# Mutating an antibody Fv against a Streptomyces ANTAR domain-containing protein

Target, an ANTAR domain-containing protein from Streptomyces: MNAADRPRRLQEATDIVAAVGGVSRERARAVLRAMSAHTHIKEQHVAELVVEWAVSGRLPADLHRELRHQLDTAPSTATAEPAPS

Starting Fv, with heavy (HC) and light (LC) chains each numbered sequentially: VH: QVQLQESGPGLVKPSETLSLTCTVSGYSISSGAIWGWIRQPPGKGLEWIGSIYYGALAEYNPSLKTRVTISVDTSKNQFSLKLSSVTAADTAVYYCARQTSLNPSSDERSQLVFDIWGQGTMVTVSS VL: QSALTQPPSASGSPGQSVTISCTGTSSDVGYFKYVSWYQQHPGKAPKLMIYEVSKRPSGVPDRFSGSKSGNTASLTVSGLQAEDEADYYCSSNLYFFATVFGGGTKLTVL

Co-folded model of the target and the binder:
Amino acid sequence: MNAADRPRRLQEATDIVAAVGGVSRERARAVLRAMSAHTHIKEQHVAELVVEWAVSGRLPADLHRELRHQLDTAPSTATAEPAPS
Amino acid sequence: QVQLQESGPGLVKPSETLSLTCTVSGYSISSGAIWGWIRQPPGKGLEWIGSIYYGALAEYNPSLKTRVTISVDTSKNQFSLKLSSVTAADTAVYYCARQTSLNPSSDERSQLVFDIWGQGTMVTVSS
Amino acid sequence: QSALTQPPSASGSPGQSVTISCTGTSSDVGYFKYVSWYQQHPGKAPKLMIYEVSKRPSGVPDRFSGSKSGNTASLTVSGLQAEDEADYYCSSNLYFFATVFGGGTKLTVL
């Protein structure tokens, strides 16, 4: 992948996570960073896998679990309660 | 103005495949929304069938998952439902709907809700 | 499989307030889950009335309000009017956009 493709892939992955998760683009970007950190997969490669997921329906199981975990812990707005410890 | 309209056969024989199409007007199906199918048997409640983020990202009701496929045709601005091996229990009004966030710029999590619905189409499964 | 439990019916006289409950588990109503409410008149498509527990879409009157406490969400209709007679469904997301509906409540205006 050349340098011009890196911003585009990351932007596309961010849009996908925001849409699927019902979160802001900024929160979706943080989710991608957390997915990268917790799976030890480079962020650029996480972005590529998320973009491929949108067209194929396939995402590695560890990334899928981490994405689900990150979106399930996002705060709610109307009856914000502390997360269970 | 965004409008959704269901179309397809109103009568399906048992064991065959129920096939419906939803035509979306006034909004591009590929603009980042999610597209859902919901059904309602006569006199009963709403049951979510499944939804698709355009392309191949679909989630299905676990009770129907083995029989359901939702797909998108971006060139026609349509999405469709196929429900295989139908029985009388699949007799219902079938709705298509747009699933989206009404608060897309918030930093906080938004709920994905069905904000625009088709008028519904009755499908009867009968010999 | 998660389920959202609603009373099958509720009633009130014009001008009164009625509250409809929606009870689930922590995975569908609890700490992390939003609830929405849909109104359905006979022969019509459902209409979104409340989202994110307590927010109203444009055009929904403020006499419709929502709240949540523990595993129970509530829709309150104050100043009850004849056109409020309808079926009401709560809904939540399981994860991503996967969705569950409550069994529905028939609201009768006496």
């Amino acid at each position: 992948m050349n340098a011009a493709d890196r911003p585009r892939r990351l932007q596309e992955a961010t849009d996908i996570v925001a849409a699927v998760g019902g979160v802001s683009r900024e929160r979706a970007r943080a989710v991608l960073r957390a997915m990268s950190a917790h799976t030890h997969i480079k962020e650029q490669h996480v972005a590529e896998l998320v973009v491929e997921w949108a067209v194929s329906g396939r995402l590695p199981a560890d990334l899928h679990r981490e994405l689900r975990h990150q979106l399930d812990t996002a705060p709610s707005t109307a009856t914000a309660e502390p997360a269970p410890s | 103005q965004v409008q959704l309209q269901e179309s397809g056969p109103g009568l399906v024989k048992p064991s065959e495949t129920l096939s419906l199409t939803c035509t979306v007007s006034g909004y591009s199906i590929s603009s980042g929304a999610i597209w859902g199918w919901i059904r309602q048997p006569p006199g009963k409640g709403l049951e979510w069938i499944g939804s698709i983020y355009y392309g191949a990202l679909a989630e299905y009701n676990p009770s129907l998952k083995t029989r359901v496929t939702i797909s998108v045709d971006t060139s026609k601005n349509q999405f469709s439902l196929k429900l295989s091996s139908v029985t009388a229990a699949d007799t219902a009004v079938y709705y298509c709907a747009r699933q989206t966030s009404l608060n897309p710029s918030s930093d906080e999590r938004s709920q994905l809700v069905f904000d625009i619905w088709g008028q519904g189409t009755m499908v009867t499964v009968s010999s | 499989q998660s389920a959202l439990t609603q009373p099958p019916s509720a009633s009130g006289s014009p001008g009164q307030s009625v509250t409809i409950s929606c009870t689930g588990t922590s995975s569908d109503v609890g700490y992390f889950k939003y609830v929405s409410w849909y109104q359905q008149h006979p022969g019509k498509a459902p209409k979104l009335m409340i989202y994110e527990v307590s927010k109203r879409p444009s055009g929904v009157p403020d006499r419709f309000s929502g709240s949540k406490s523990g595993n129970t969400a509530s829709l309150t209709v104050s100043g009850l009017q004849a056109e409020d007679e309808a079926d009401y469904y709560c809904s939540s997301n399981l994860y991503f956009f996967a969705t569950v509906f409550g069994g529905g409540t028939k609201l009768t205006v006496l």

All structures and changes in binding described here were computed, not measured in the laboratory.

## 1. HC D107R

HC Asp107, in CDR-H3, lay near the like charge of target Glu26. Its replacement with arginine was predicted to be neutral. The new side chain only grazed target Ser24 and Arg27, while HC Tyr53 gained contacts with target Ile16 and Val20. Any relief of repulsion may have been offset by the nearby positive Arg27. The starting design remained the incumbent, the best so far.

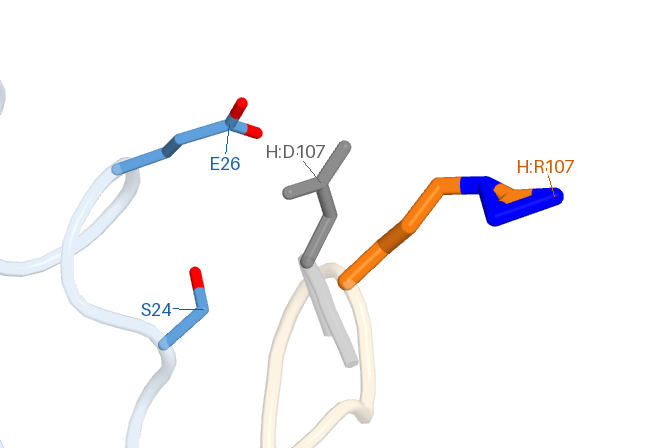
HC D107R near target Ser24 and Glu26, with the old side chain gray, the new one orange and target residues blue. In every panel, a dashed line is a polar contact in that particular model; the text counts only contacts that most of the models share.

## 2. HC Y53R

HC Tyr53, in CDR-H2, rested against Ala19 on a target helix. Arginine here was predicted to be strongly deleterious. The variant could not be placed reliably on the target, so its contacts were unknown. A flexible, charged side chain was probably a poor substitute for a ring on this nonpolar surface.

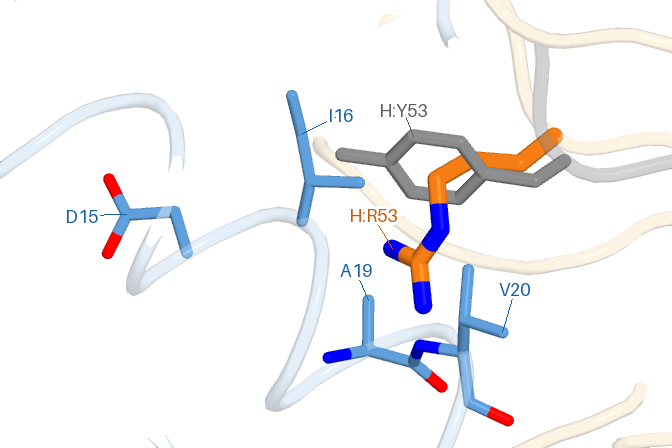
HC Y53R, laid onto the incumbent's pose, near target Asp15, Ile16, Ala19 and Val20.

## 3. HC S106A

HC Ser106, in CDR-H3, formed a main-chain hydrogen bond with target Ser24. The mutation to alanine was predicted to be neutral and was not kept. Only a slight touch on Ser24 remained, and HC Tyr53 again reached target Ile16 and Val20. Neither the hydroxyl nor the bond appeared essential.

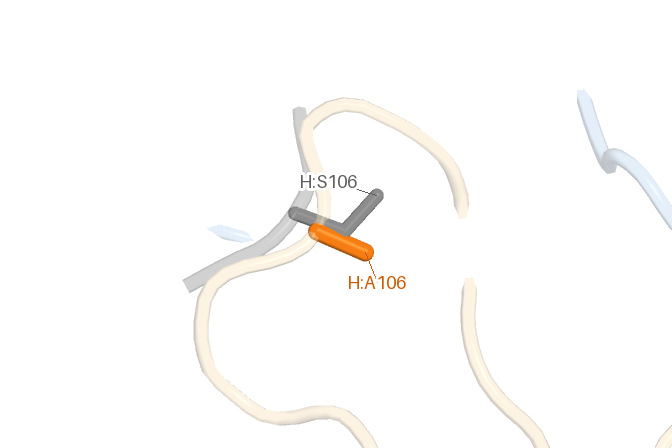
HC S106A, with no target residue close enough to be drawn.

## 4. LC F32Y

LC Phe32, in CDR-L1, brushed target Asp72 and Ala83. Adding a hydroxyl to its ring had a neutral predicted effect. The tyrosine lay against target Asp72, Thr73 and Pro84, LC Tyr34 hydrogen-bonded to target Ser76, and HC Tyr53 reached target Ile16. However, LC Phe96 lost target Val20, so gains and losses may have cancelled. The incumbent stood.

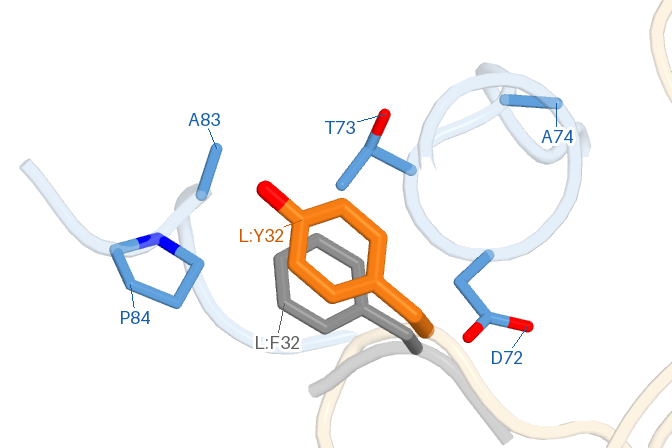
LC F32Y beside target Asp72, Thr73, Ala83 and Pro84.

## 5. HC R109D

HC Arg109, in CDR-H3, leaned on target Val23. Reversing its charge was predicted to be neutral. In a shifted pose, the aspartate kept Val23 and formed a salt bridge with target Arg27, and HC Asp107 no longer sat near target Glu26. These favorable-looking changes earned nothing, perhaps because ion pairs must repay the cost of shedding water. The mutation was dropped.

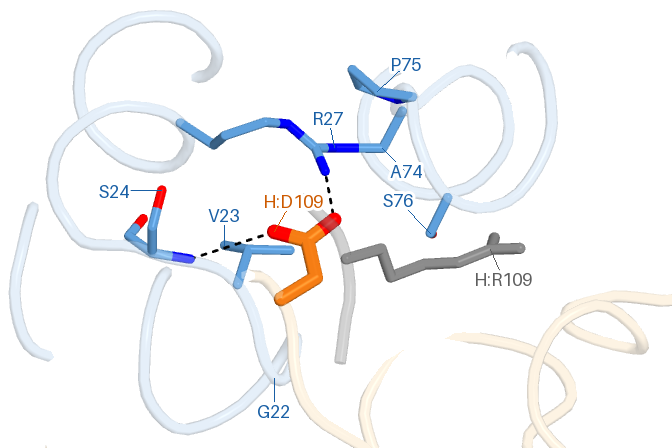
HC R109D near target Val23, Ser24 and Arg27.

## 6. HC Q111H

HC Gln111, in CDR-H3, had no persistent contact with the target. Histidine in its place was predicted to be beneficial, and this variant became the incumbent.

HC His111 formed a main-chain hydrogen bond with target Gly22, while HC Ser110 lost its own. HC Ser101 settled against Gly22, HC Pro104 replaced HC Arg109 on target Val23, and HC Tyr53 reached target Val20. HC Asp107 also left the vicinity of target Glu26. The gain probably reflected a resettling of the loop more than any contact by the imidazole ring.

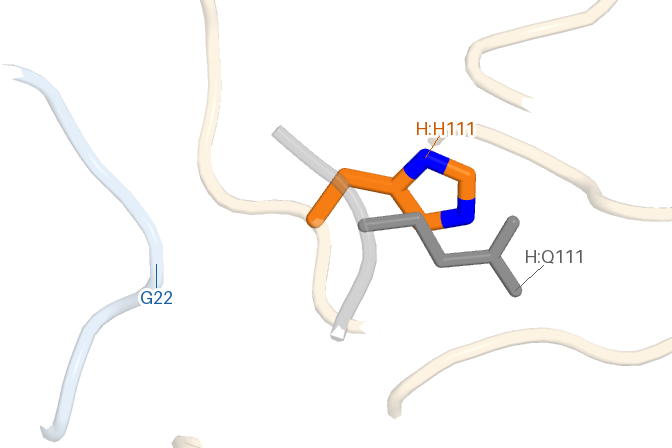
HC Q111H beside target Gly22.

## 7. HC S101H

HC Ser101, in CDR-H3, now sat against target Gly22. The prediction for histidine at this position was deleterious. It still touched Gly22, but HC Pro104 lost target Val23 and Ser24, suggesting that the larger side chain had displaced part of the loop. Ser101 was retained.

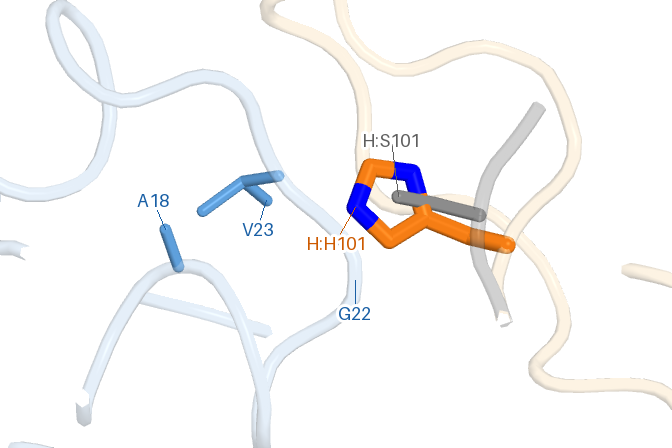
HC S101H near target Ala18, Gly22 and Val23.

## 8. HC L57I and HC H111D

HC Leu57, in CDR-H2, contacted target Trp53 and Ala54, and HC His111 held its main-chain bond to target Gly22. They were changed to isoleucine and aspartate, respectively. The pair was predicted to be beneficial, and both mutations entered the incumbent.

HC Ile57 kept the same nonpolar partners, whereas HC Asp111 made no lasting contact. HC Ser101 and Pro104 lost their contacts, while HC Ser106 and Asp107 hydrogen-bonded to target Ser24, with Asp107 back near target Glu26. A better fit in CDR-H2 or the rearranged CDR-H3 could have been responsible, since neither mutation was tested alone.

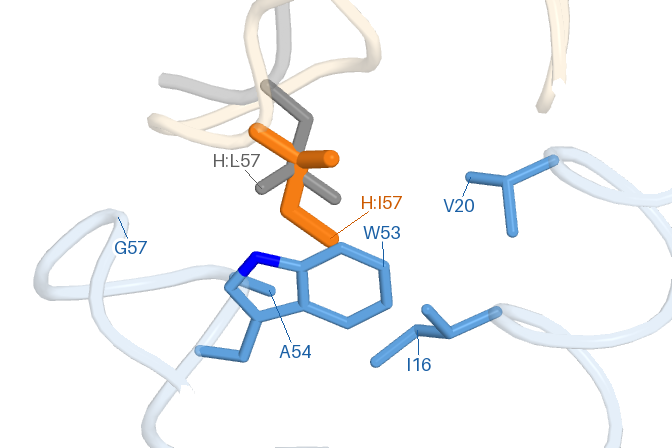
HC L57I among target Ile16, Val20, Trp53 and Ala54.

## 9. HC G55K

HC Gly55, in CDR-H2, made only glancing contact with target Ala54. Introducing lysine was predicted to be beneficial, and the mutation was carried forward. The lysine itself hardly touched Ala54, but HC Tyr54 now packed against that residue and HC Ala56 against target Val55. The benefit therefore seemed indirect: a flexible, charged side chain could remain solvated while its neighbors settled onto the helix.

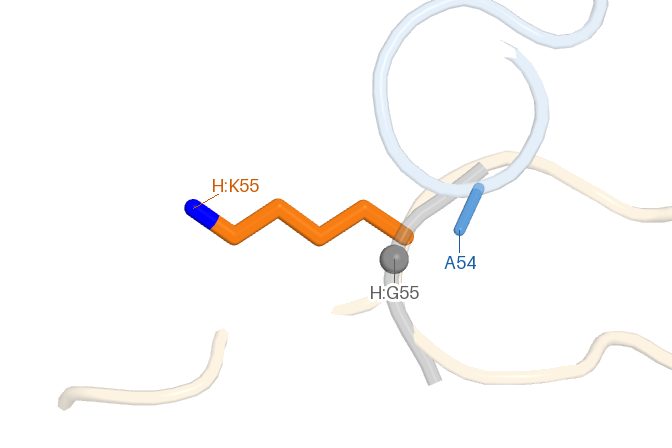
HC G55K beside target Ala54.

## 10. HC K55F

HC Lys55, which skimmed target Ala54, was changed to phenylalanine. This was predicted to be strongly deleterious, and lysine stayed. The ring did pack against target Val55, so the contacts did not explain the loss. Rigid bulk or removal of the charge may have disturbed the loop.

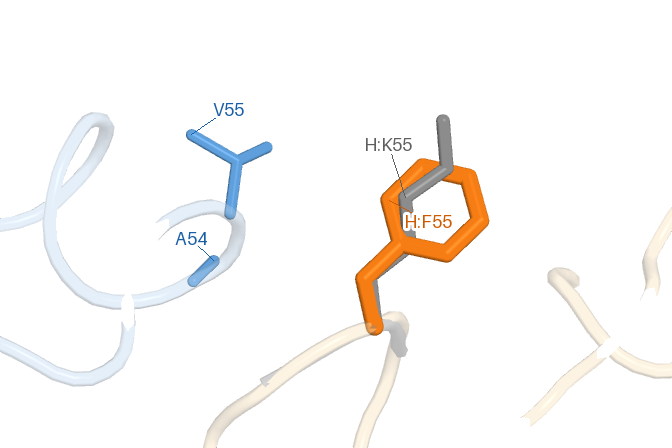
HC K55F near target Ala54 and Val55.

## 11. HC D107W and LC Y95A

HC Asp107 hydrogen-bonded to target Ser24 near Glu26, and LC Tyr95, in CDR-L3, lay against target Arg68. Replacing them with tryptophan and alanine, respectively, was predicted to be strongly deleterious. No dependable pose emerged, and the pair was discarded. A bulky ring at a polar site and the loss of aromatic packing on Arg68 were both plausible causes, but could not be separated.

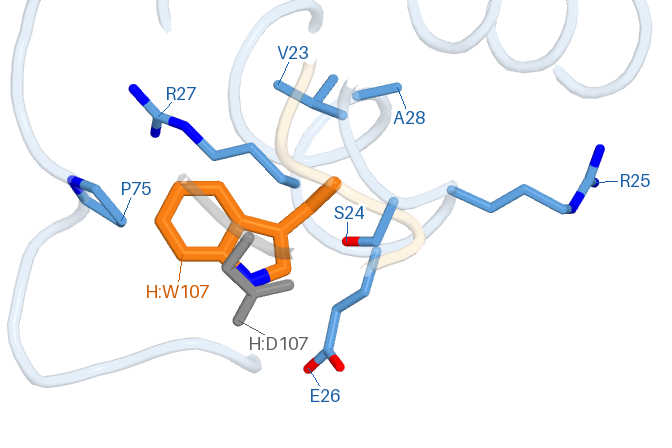
HC D107W, laid onto the incumbent's pose, near target Ser24, Glu26 and Arg27.

## 12. HC K55W

HC Lys55, with its light touch on target Ala54, was next replaced by tryptophan. The predicted effect was strongly deleterious. Despite its size, the indole only brushed target Ala54 and Val55. Together with K55F, this suggested that the position suited a flexible polar side chain better than an aromatic one, although the contacts did not show why.

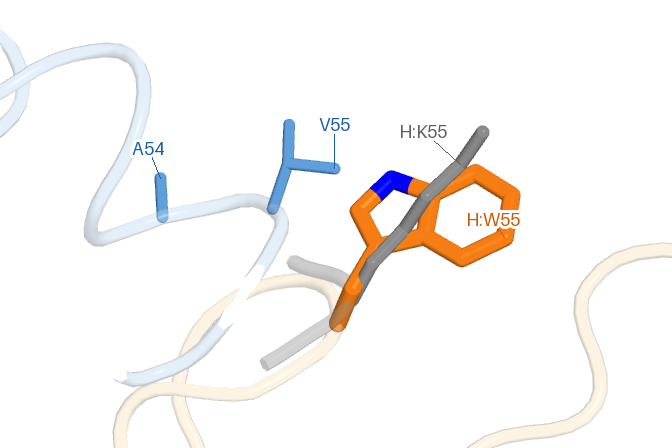
HC K55W near target Ala54 and Val55.

## 13. HC Y53F and HC L112A

HC Tyr53 covered target Ile16, Ala19 and Val20, while HC Leu112, in CDR-H3, rested on target Gly22. Trimming them to phenylalanine and alanine was predicted to be neutral, leaving the incumbent unchanged.

HC Phe53 kept the same partners, suggesting that the ring mattered more than its hydroxyl. HC Ala112 made no stable contact. The pose shifted, with LC Phe96 regaining target Val20 and HC Ser106 losing its bond to target Ser24. Opposing effects of the two mutations could not be excluded.

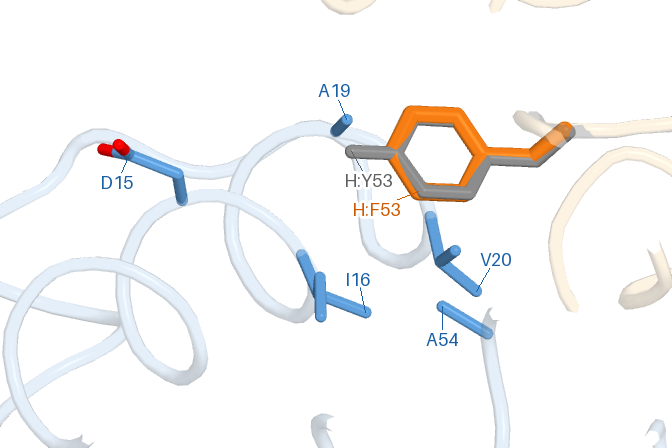
HC Y53F near target Ile16, Ala19 and Val20.

## 14. HC S110E

HC Ser110, in CDR-H3, hydrogen-bonded to the backbone of target Gly22 through both its main chain and its side chain. Glutamate here was predicted to be deleterious and was rejected. It kept the main-chain bond and lay against Gly22, but the side-chain bond disappeared, as did that between HC Asp107 and target Ser24. A carboxylate cannot donate a hydrogen bond as a hydroxyl does, which probably contributed.

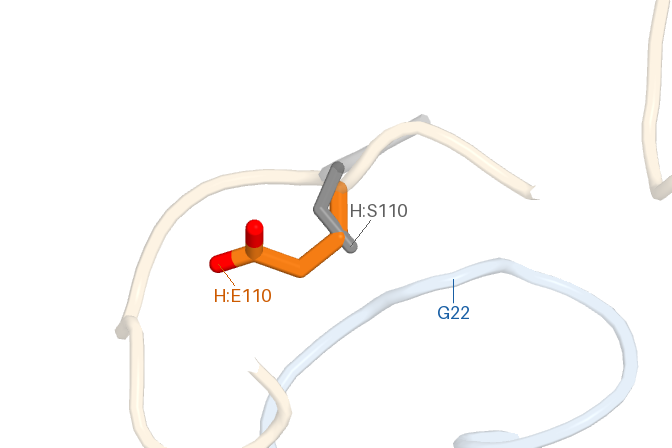
HC S110E beside target Gly22, with the old binder laid onto the new pose.

## 15. HC L112V

HC Leu112, packed against target Gly22, was shortened to valine. The change was predicted to be neutral and was not adopted. Valine scarcely reached Gly22, while LC Phe96 regained target Val20. As with the variant containing L112A, close packing at this position seemed dispensable.

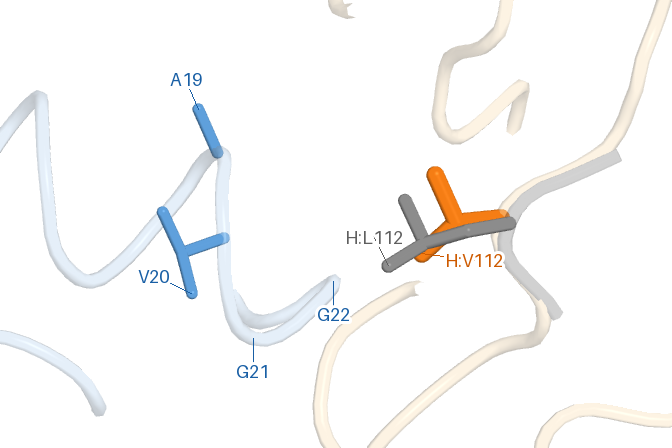
HC L112V near target Ala19, Val20, Gly21 and Gly22.

## 16. HC I57W

HC Ile57 nestled against target Val20, Trp53 and Ala54. Enlarging it to tryptophan was predicted to be strongly deleterious. The indole kept those partners and added target Ile16 and Leu67, and HC Tyr53 gained target Ala54. Broader contact thus did not mean a better fit. A site that accommodated leucine and isoleucine may have accepted tryptophan only with strain, and isoleucine was kept.

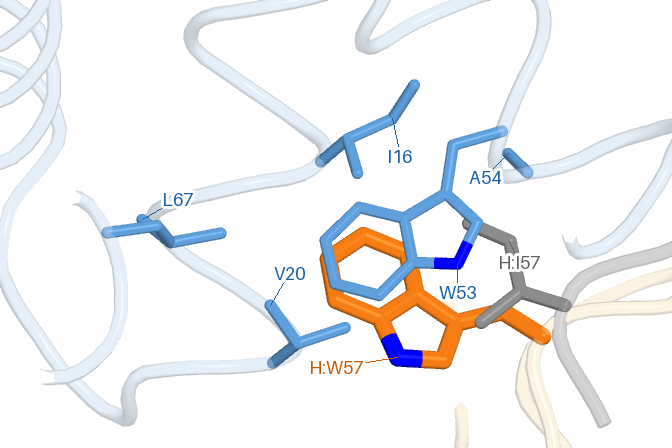
HC I57W among target Ile16, Val20, Trp53, Ala54 and Leu67.

## 17. HC D107W and HC R109M

HC Asp107 bonded to target Ser24 near Glu26, while HC Arg109 lightly touched target Gly21, Gly22, Val23, Leu71 and Asp72. Substituting tryptophan and methionine, respectively, was predicted to be strongly deleterious, and the variant had no reliable pose. Both variants containing D107W had behaved this way, which cast suspicion on the tryptophan, but it was never tested alone. The incumbent was retained.

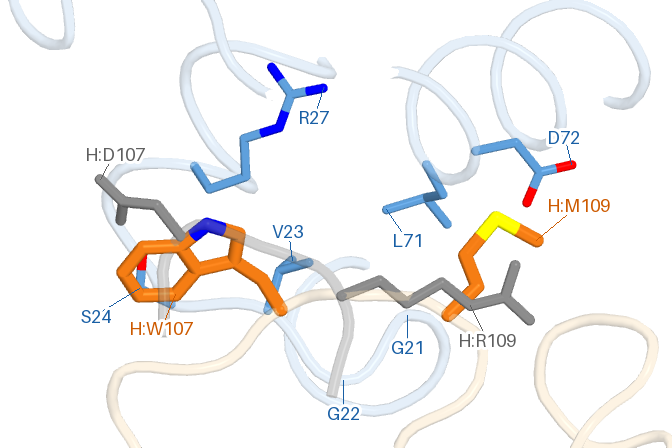
HC D107W and R109M, laid onto the incumbent's pose, near target Val23, Ser24, Arg27, Leu71 and Asp72.

## The final design and what the target favors

The best design was variant 9, which differed from the start by HC G55K, L57I and Q111D. It had a confidently modelled interface and was predicted to bind far better than the starting Fv.

Final sequence: VH: QVQLQESGPGLVKPSETLSLTCTVSGYSISSGAIWGWIRQPPGKGLEWIGSIYYKAIAEYNPSLKTRVTISVDTSKNQFSLKLSSVTAADTAVYYCARQTSLNPSSDERSDLVFDIWGQGTMVTVSS VL: QSALTQPPSASGSPGQSVTISCTGTSSDVGYFKYVSWYQQHPGKAPKLMIYEVSKRPSGVPDRFSGSKSGNTASLTVSGLQAEDEADYYCSSNLYFFATVFGGGTKLTVL

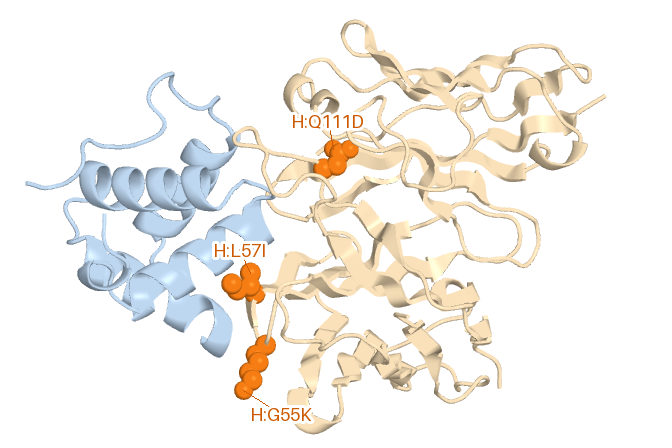
The final complex, with the target pale blue, the binder pale orange and side chains that differ from the start as orange spheres.

The predictions favored nonpolar side chains of matched size on the target's helices: an aromatic ring at HC position 53 over target Ile16, Ala19 and Val20, and a medium aliphatic residue at HC position 57 against target Val20, Trp53 and Ala54. Lysine was preferred at HC position 55, beside the main-chain bond from HC Ala56 to target Ala54. LC Tyr95, Phe96 and Phe97 supplied aromatic packing on target Arg68, the Trp53–Leu71 patch and Val20, respectively, although none was mutated alone.

At the target's Gly22–Ser24 loop, the predictions favored small polar residues and hydrogen bonding, particularly serine at HC position 110. Charge reversals at HC positions 107 and 109 brought no gain, and HC position 112 tolerated smaller residues. The predictions argued against arginine at HC position 53, aromatics at 55, tryptophan at 57, histidine at 101, glutamate at 110 and, less certainly, tryptophan at 107.